The target is a sigma-70 family RNA polymerase sigma factor from an Acidimicrobiia bacterium.

Target sequence: MQPIHPLTRTPSESGPDLADAERRQQFEAIYRAAYEPLQRYLRRRTTFDDAEEALDDVLLVLWQKLPALGQNDYLPWCYGVARRTLANRRRSRQRRIRLLDRLTREPTPPEVHEEADLEDYPDLAGAFARLSEPDREILRLWAWEGLEAREIAIVLGTTANAVSLRLSKAKKKLGRLMGGQNPADAGHKGAKKNGEYPS

Starting binder: SKIQYQLMMLFMGIKLLADLIEELEEEEEEDEEEEEEEEEQIEGMMKLIERALKELEKHENWEELLKQFIFVDPRR

Folding the sequences together gives this model.
Amino acid sequence: MQPIHPLTRTPSESGPDLADAERRQQFEAIYRAAYEPLQRYLRRRTTFDDAEEALDDVLLVLWQKLPALGQNDYLPWCYGVARRTLANRRRSRQRRIRLLDRLTREPTPPEVHEEADLEDYPDLAGAFARLSEPDREILRLWAWEGLEAREIAIVLGTTANAVSLRLSKAKKKLGRLMGGQNPADAGHKGAKKNGEYPS
Amino acid sequence: SKIQYQLMMLFMGIKLLADLIEELEEEEEEDEEEEEEEEEQIEGMMKLIERALKELEKHENWEELLKQFIFVDPRR
């Protein structure tokens, strides 16, 4: 008796080995296409160092969950992973900060005296900051990533119709804030800004 | 950083203004008061964007930063 068919692969080739090769090929294709968009997405939302660490975390999740991508647009799905990754990293960072604050004693109590703050936030950034976080997030996806409602729905895990409605409302709200539809500035600006005009 | 955030906000403002103008050109207003309010809103947005752009132009490398962070490739 000889091992007479060394040219014939074992049964393991028909299952795990072939699936592994297919998985690696799929991952490489998605990685090549998604790397730069993911990097830009992360760098727009956090520090350079955090973005690079978050990118590694996202790529690991992509590898771990490849079988779930069969029918989905991969890039919006990757943005969804990145969004959740950043949220998790922020929570973990907040826990560490609270621990360090306790270990290094109590922080100096802030004096709550900023109702007469004369330093203005930039008008555009100020208008954006007055929106709710869900409105801000949907506008970022639309404006910075250039996504359509269907794609944003994949990122947020909701429906295209819900996104379409919320995006439309968020656009109108930001437009009103930018257009100065808020005449009741308290006049506490002391807005002497090198010949700046009232906003 | 601060200038990068200002660049991202400027791009959002410009994109929003363009989108709203296109939407208004497609709609038919039936109320003169509504039309006047919309024109005032657009004018206010344009002034805000103009001021932000002038502030941004004071920074020596603003064009390179714009390409790096705000340019969106429609390769999707």
């Amino acid at each position: 008796m000889q091992p007479i068919h060394p040219l014939t692969r074992t049964p393991s080739e028909s299952g795990p080995d072939l699936a592994d090769a297919e998985r690696r090929q799929q991952f490489e294709a998605i990685y090549r296409a998604a790397y730069e968009p993911l990097q830009r997405y992360l760098r727009r939302r956090t520090t350079f160092d955090d973005a690079e660490e978050a990118l590694d975390d996202v790529l690991l999740v992509l590898w771990q969950k490849l079988p779930a991508l069969g029918q989905n647009d991969y890039l919006p799905w990757c943005y969804g992973v990145a969004r959740r990754t950043l949220a998790n990293r922020r929570r973990s960072r907040q826990r560490r900060i609270r621990l360090l604050d306790r270990l290094t004693r109590e922080p100096t109590p802030p004096e709550v005296h900023e109702e007469a703050d004369l330093e203005d936030y930039p008008d555009l950034a100020g208008a954006f900051a007055r929106l709710s976080e869900p409105d801000r997030e949907i506008l970022r996806l639309w404006a910075w990533e250039g996504l359509e409602a269907r794609e944003i729905a994949i990122v947020l895990g909701t429906t295209a119709n819900a996104v379409s409605l919320r995006l439309s409302k968020a656009k109108k709200k930001l437009g009103r804030l930018m257009g100065g539809q808020n005449p009741a500035d308290a006049g506490h600006k002391g807005a002497k800004k090198n010949g700046e005009y009232p906003s | 950083s601060k200038i990068q955030y200002q660049l991202m906000m400027l791009f959002m403002g410009i994109k929003l203004l363009a989108d709203l103008i296109e939407e208004l050109e497609e709609e038919e207003e039936e109320d003169e008061e509504e039309e006047e309010e919309e024109e005032e809103q657009i004018e206010g947005m344009m002034k805000l964007i103009e001021r932000a752009l002038k502030e941004l132009e004071k920074h020596e490398n603003w064009e390179e930063l714009l390409k790096q962070f705000i340019f969106v490739d429609p390769r999707r």

All the structures and binding outcomes here are predictions from modeled complexes, not measurements.

## Y5V, Q6S and R75Y

True or false: a binder carrying Y5V, Q6S and R75Y would outperform the starting design, our first reference. False, it is predicted to bind far worse.

In the binder's first helix, Y5 grazes target A125 and F128, and Q6 grazes P122. Their smaller replacements make no lasting contact, nor does loop position 75 with either side chain. The binder shifts, and its Q41 loses a hydrogen bond to target G175. These modest changes hardly explain so large a drop.

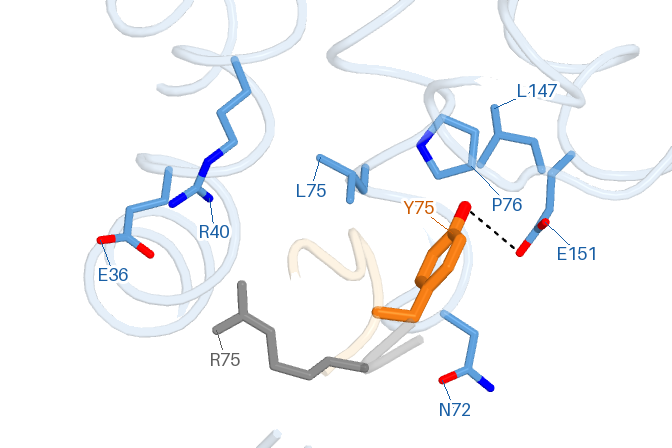
R75Y near target E36, R40 and L147, with the old side chain in gray, the new one in orange and target residues in blue. These views use one predicted model apiece and draw its polar contacts as dashes; the text goes by what most predictions agree on, which may be fewer bonds.

## L48A, F69Y and V72I

Does the binder bind better with L48A, F69Y and V72I? No, the prediction is about the same.

L48, in the second helix, lies against target D123, L124 and M178, while alanine reaches only M178. F69 in the third helix and V72 in a loop give up their faint contact with target R44, and binder P74 picks up target E145. In this combination, leucine's bulk seems dispensable.

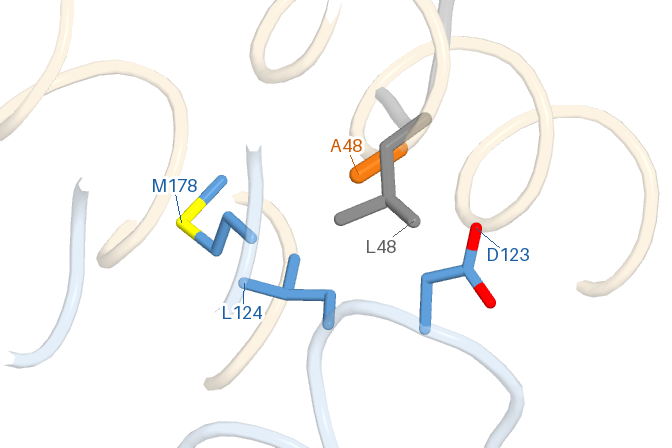
L48A beside target D123, L124 and M178.

## M12E, G13Q and G44H

Is binding impaired by M12E, G13Q and G44H? Yes, severely, according to the prediction.

The variant cannot be placed on the target with any confidence. In the reference, first-helix M12 nestles among target F128, L139, R140, A143, W144 and L174. G13 next door and G44 in the second helix both skim target M178. Burying a charge in a largely oily pocket could be costly, as could crowding the glycine sites, but the effects cannot be separated.

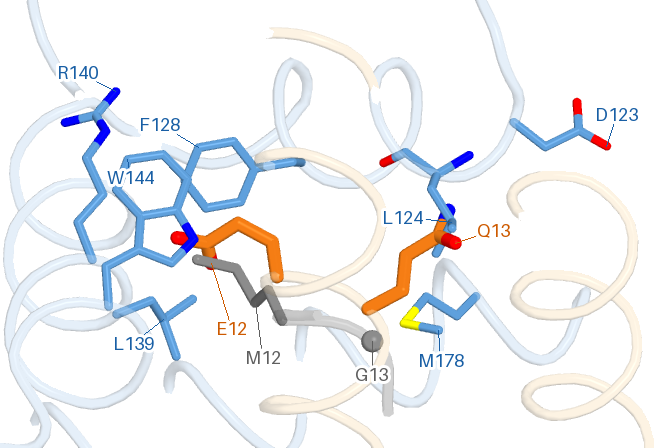
M12E and G13Q, laid onto the reference pose, with target L124, F128, W144 and M178.

## M8G

True or false: the M8G variant would outperform the reference. False, the two are predicted to tie.

M8, in the first helix, rests against target R44 and W144 and makes a backbone hydrogen bond to W144. Glycine keeps the bond, which needs no side chain. The binder shifts, its L48 leaves target L124, and its F69 settles against R44 and W144, perhaps standing in for the methionine.

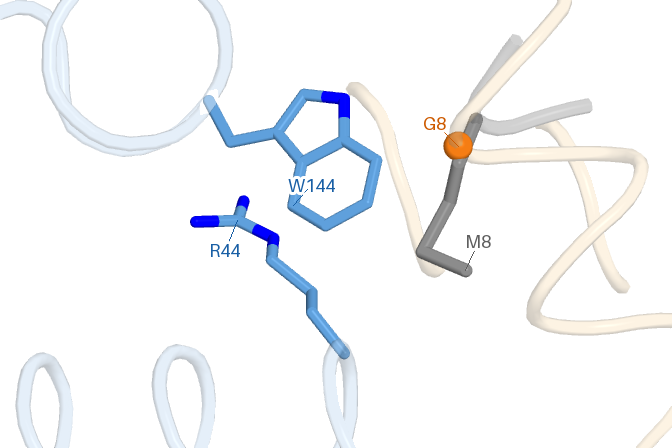
M8G beside target R44 and W144.

## E23D

Does E23D improve binding? No, predicted binding is about the same.

Binder E23, in the first helix, only brushes target K172. Aspartate has the same charge but a shorter reach and makes no stable contact, so there appears to be little to lose.

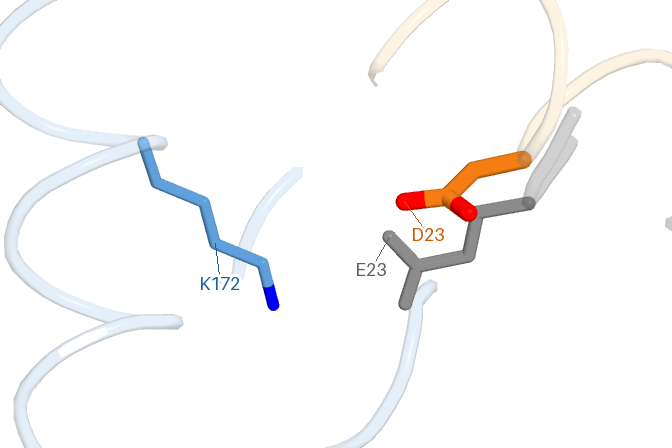
E23D near target K172.

## M8W, K15F and E40W

Is binding impaired by M8W, K15F and E40W? Yes, it is predicted to weaken.

W8 retains the methionine's contacts. In the first helix, F15 lies against target W142 and A143 as lysine does, but cannot hydrogen-bond to the W142 backbone. Second-helix position 40 trades a glancing contact with target G179 for packing against N182.

The binder shifts, pulling its M9 off target A125 and its Q41 off G175. The added bulk may disturb the fit, though no one ring can be blamed.

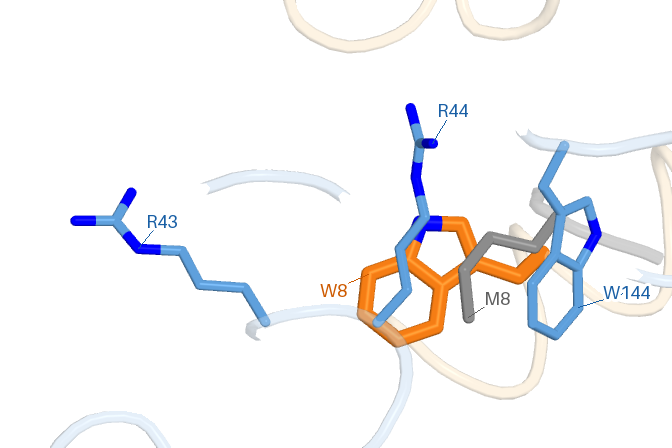
M8W with target R43, R44 and W144.

## K15L

True or false: K15L would give tighter binding than the reference. False, a tie is predicted.

Leucine loses the hydrogen bond to target W142 but still covers W142 and A143, as the hydrocarbon stem of lysine does. With a shift in pose, binder Y5 gains target W144 and binder Q41 loses its bond to G175. The charged tip of K15 looks optional.

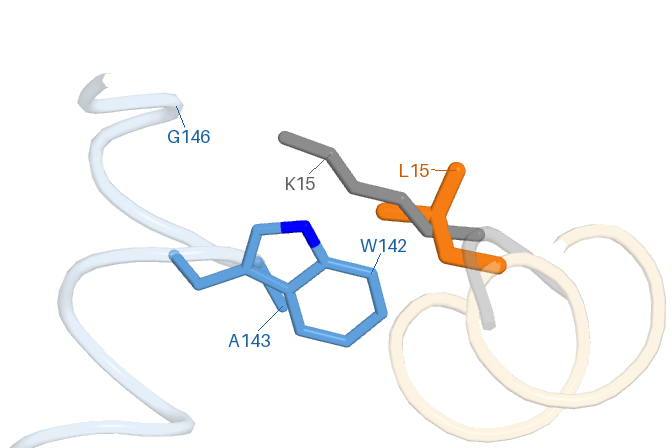
K15L beside target W142, A143 and G146.

## E37H

Does the binder bind better with E37H? No, the modeled outcome is much the same.

E37, in the binder's second helix, just reaches target Q181, and histidine finds no regular partner. Although the pose moves, this peripheral position seems to contribute little.

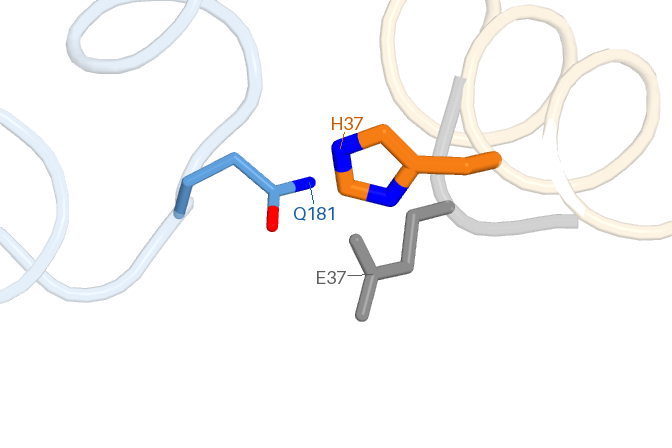
E37H near target Q181.

## M12T

Does M12T impair binding? Yes, weaker binding is predicted.

Threonine keeps contact with target A143 and adds a hydrogen bond to W144, but loses F128, L139, R140 and L174. The binder shifts, and its P74 meets target E145. A short, polar side chain probably leaves the pocket underfilled, and the new bond does not make up the difference.

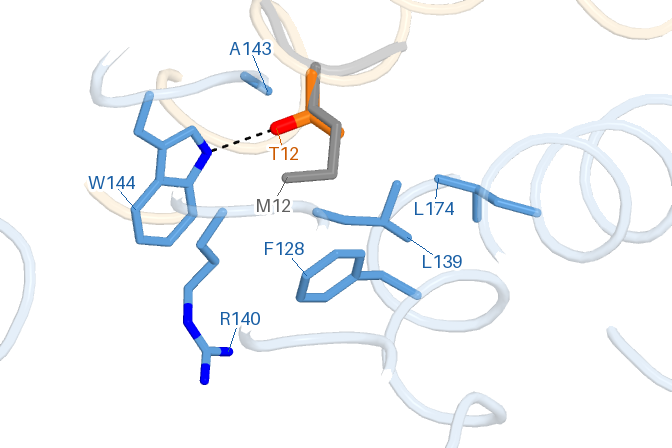
M12T among target F128, L139, R140, A143, W144 and L174.

## Q41M

True or false: the Q41M variant would outperform the reference. True, it is predicted to bind better.

Second-helix Q41 lies along target G175 and R176 and hydrogen-bonds to the G175 backbone. Methionine gives up that bond but covers the same residues, while binder F71 gains contact with target R40. A flexible, nonpolar side chain may suit the flat surface at a glycine and the stem of an arginine, and it sheds water more easily than an amide. This variant becomes the reference.

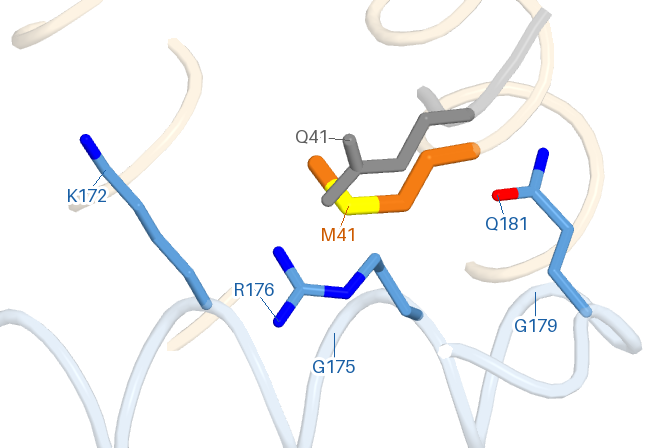
Q41M beside target G175 and R176.

## E40R

Does adding E40R improve binding? No, the prediction hardly changes.

In the reference, binder E40 has only a fleeting contact with target Q181, and arginine has no consistent partner. Elsewhere, binder V72 replaces F71 against target R40. The charge at this edge of the second helix seems unimportant.

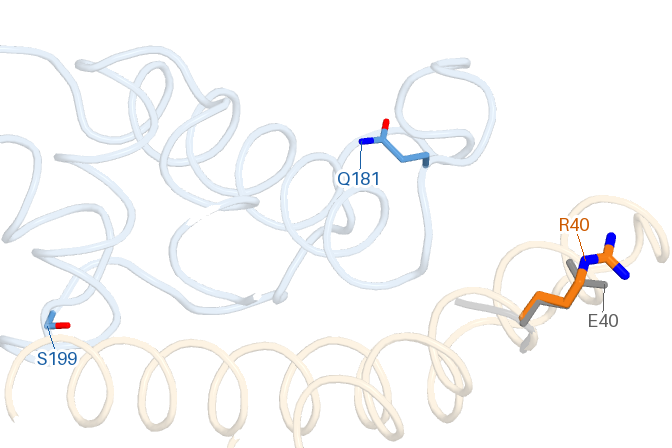
E40R near target Q181 and S199.

## L16I

Is binding impaired by L16I? Yes, it is expected to suffer.

Either side chain at this first-helix position touches target W142, K171 and L174. Yet the pose shifts, binder M12 loses target L174, and binder F71 loses R40. Isoleucine branches closer to the backbone than leucine, so it may fit the same neighbors less comfortably.

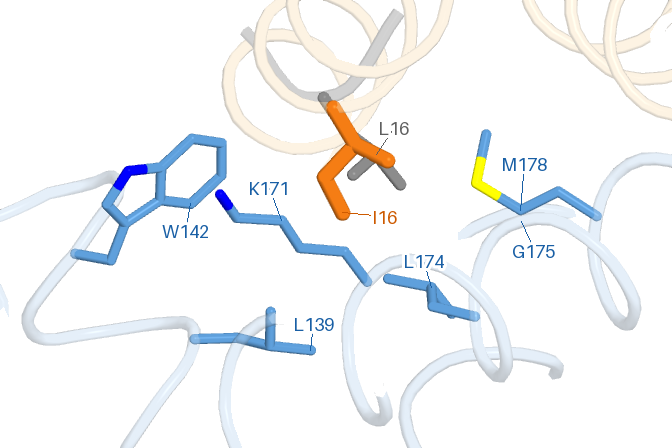
L16I among target W142, K171 and L174.

## M8G, E35I and E39R

True or false: combining M8G, E35I and E39R would beat the reference. True, the predicted binding is stronger.

G8 again keeps the backbone bond to target W144. Binder Y5 and F69 now lie against W144, and F69 makes a backbone hydrogen bond to target R44, while F71 leaves R40. Second-helix positions 35 and 39 have no persistent target contact before or after.

Removing the methionine may make room for the aromatic rings, but M8G alone only tied the earlier reference, so the gain belongs to the combination. All three mutations join Q41M in the new reference.

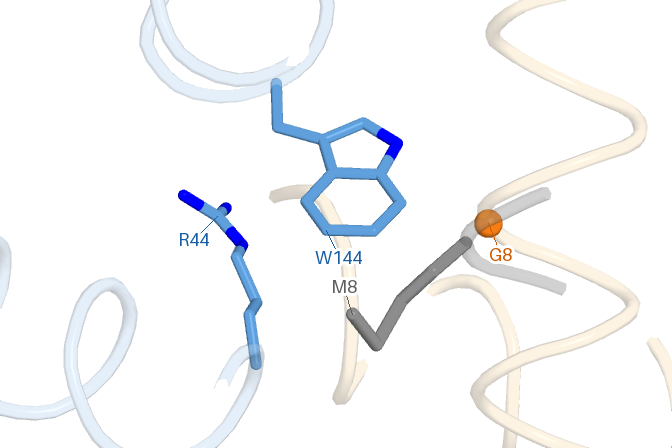
M8G with target R44 and W144.

## M12I, D31Q and F69H

Does the binder bind better with M12I, D31Q and F69H? No, it is predicted to bind worse.

I12 still touches target F128, A143 and W144 but misses L139 and R140. H69 keeps the backbone bond to target R44 and adds a hydrogen bond, yet loses phenylalanine's packing against R44 and W144. Loop position 31 stays out of contact.

The binder shifts, its Y5 leaves W144, and its I70 meets target R43. Poorer nonpolar packing at 12, 69 or both is a plausible cause.

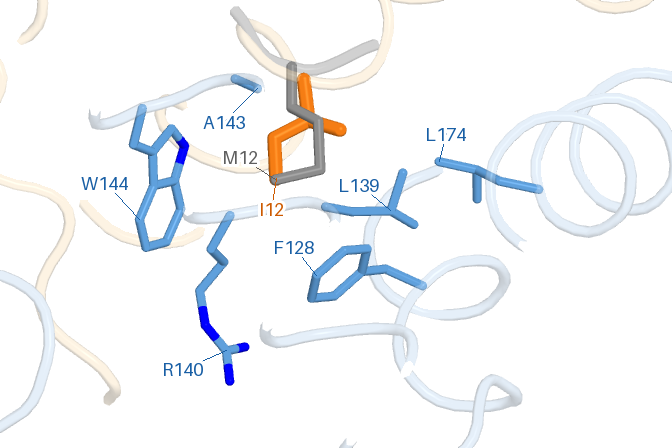
M12I among target F128, L139, R140, A143 and W144.

## L20F

Is binding impaired by L20F? Yes, the prediction is for weaker binding.

First-helix L20 lightly touches target K171 and G175, whereas phenylalanine presses against both and K172. The pose changes, with binder Y5 moving from target W144 to A125 and binder F11 meeting A143. The larger ring may gain local contact by nudging the helix out of a better position.

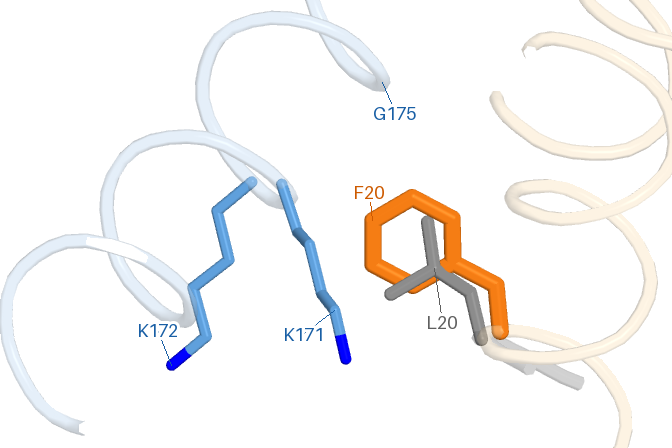
L20F beside target K171, K172 and G175.

## E23N

True or false: the E23N variant would outperform the reference. False, the two are predicted to be about level.

By now, binder E23 forms a salt bridge with target K172. Neutral asparagine loses it and finds nothing else to hold. As with E23D, little follows, perhaps because water competes well for charges at the rim of an interface.

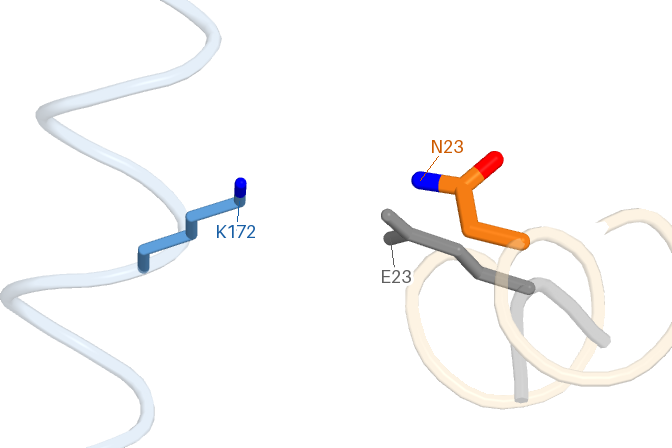
E23N near target K172.

## L48K

Does L48K improve binding? No, predicted binding is worse.

Lysine stays against target D123 and M178 and hydrogen-bonds to the M178 backbone, but loses L124. The binder shifts: its M9 also leaves L124, its Y5 leaves W144, and its F11 gains A143. Since alanine was tolerated in an earlier combination, the trouble is more likely a long, charged side chain beside a nonpolar patch than the loss of leucine itself.

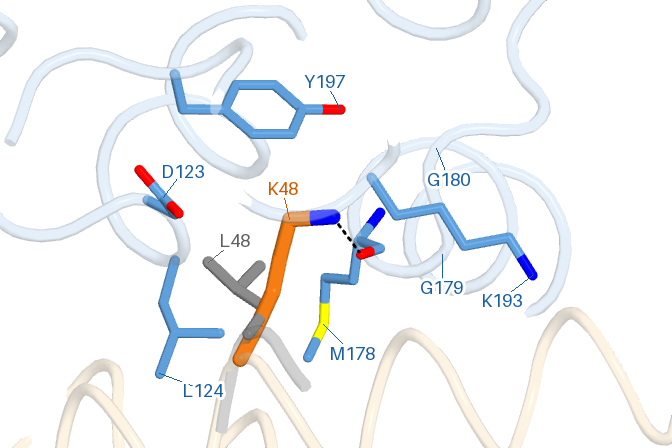
L48K with target D123, L124 and M178.

## The best design and what the target wants

The best design carries M8G, E35I, E39R and Q41M. It is predicted to bind far better than the start, with a confidently modeled interface.

Final binder: SKIQYQLGMLFMGIKLLADLIEELEEEEEEDEEEIEEEREMIEGMMKLIERALKELEKHENWEELLKQFIFVDPRR

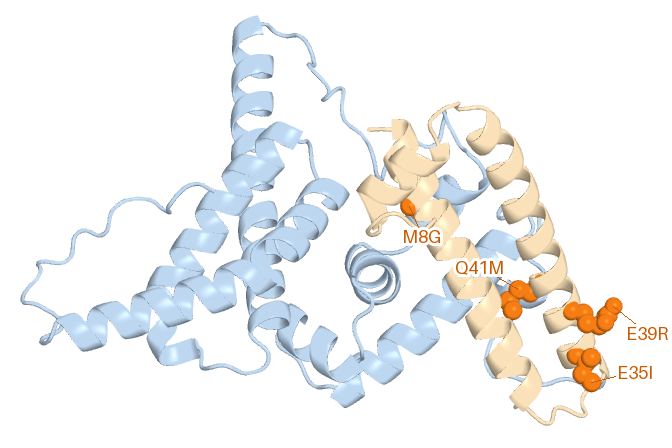
The final complex, with the target in pale blue, the binder in pale orange and side chains that differ from the start as orange spheres.

The predictions favor a well-fitted nonpolar core along the binder's first helix. Position 12 does best with a long, flexible methionine reaching target F128, L139, R140, A143 and W144, and position 16 prefers leucine against W142, K171 and L174. Glycine suffices at 8, bonding to W144 through its backbone while binder Y5, M9, F69 and I70 gather around that tryptophan.

On the second helix, the predictions favor methionine over glutamine at 41, against target G175 and R176. Binder M45, L48 and I49 cover target M178, and position 48 is best kept nonpolar. Salt bridges from binder K2, D19 and R51 to target D117, K171 and D123 flank the core, though their value is untested. Positions 15, 23, 37 and 40 each accept a substitution with little effect.

The changes to avoid are shorter or polar residues at 12, isoleucine at 16, phenylalanine at 20 and lysine at 48. Shrinking Y5 and Q6 or enlarging G13 and G44 also deserves caution, although those mutations appear only in combinations. For this target, the predictions tend to reward close nonpolar fit more than extra bulk or another hydrogen bond.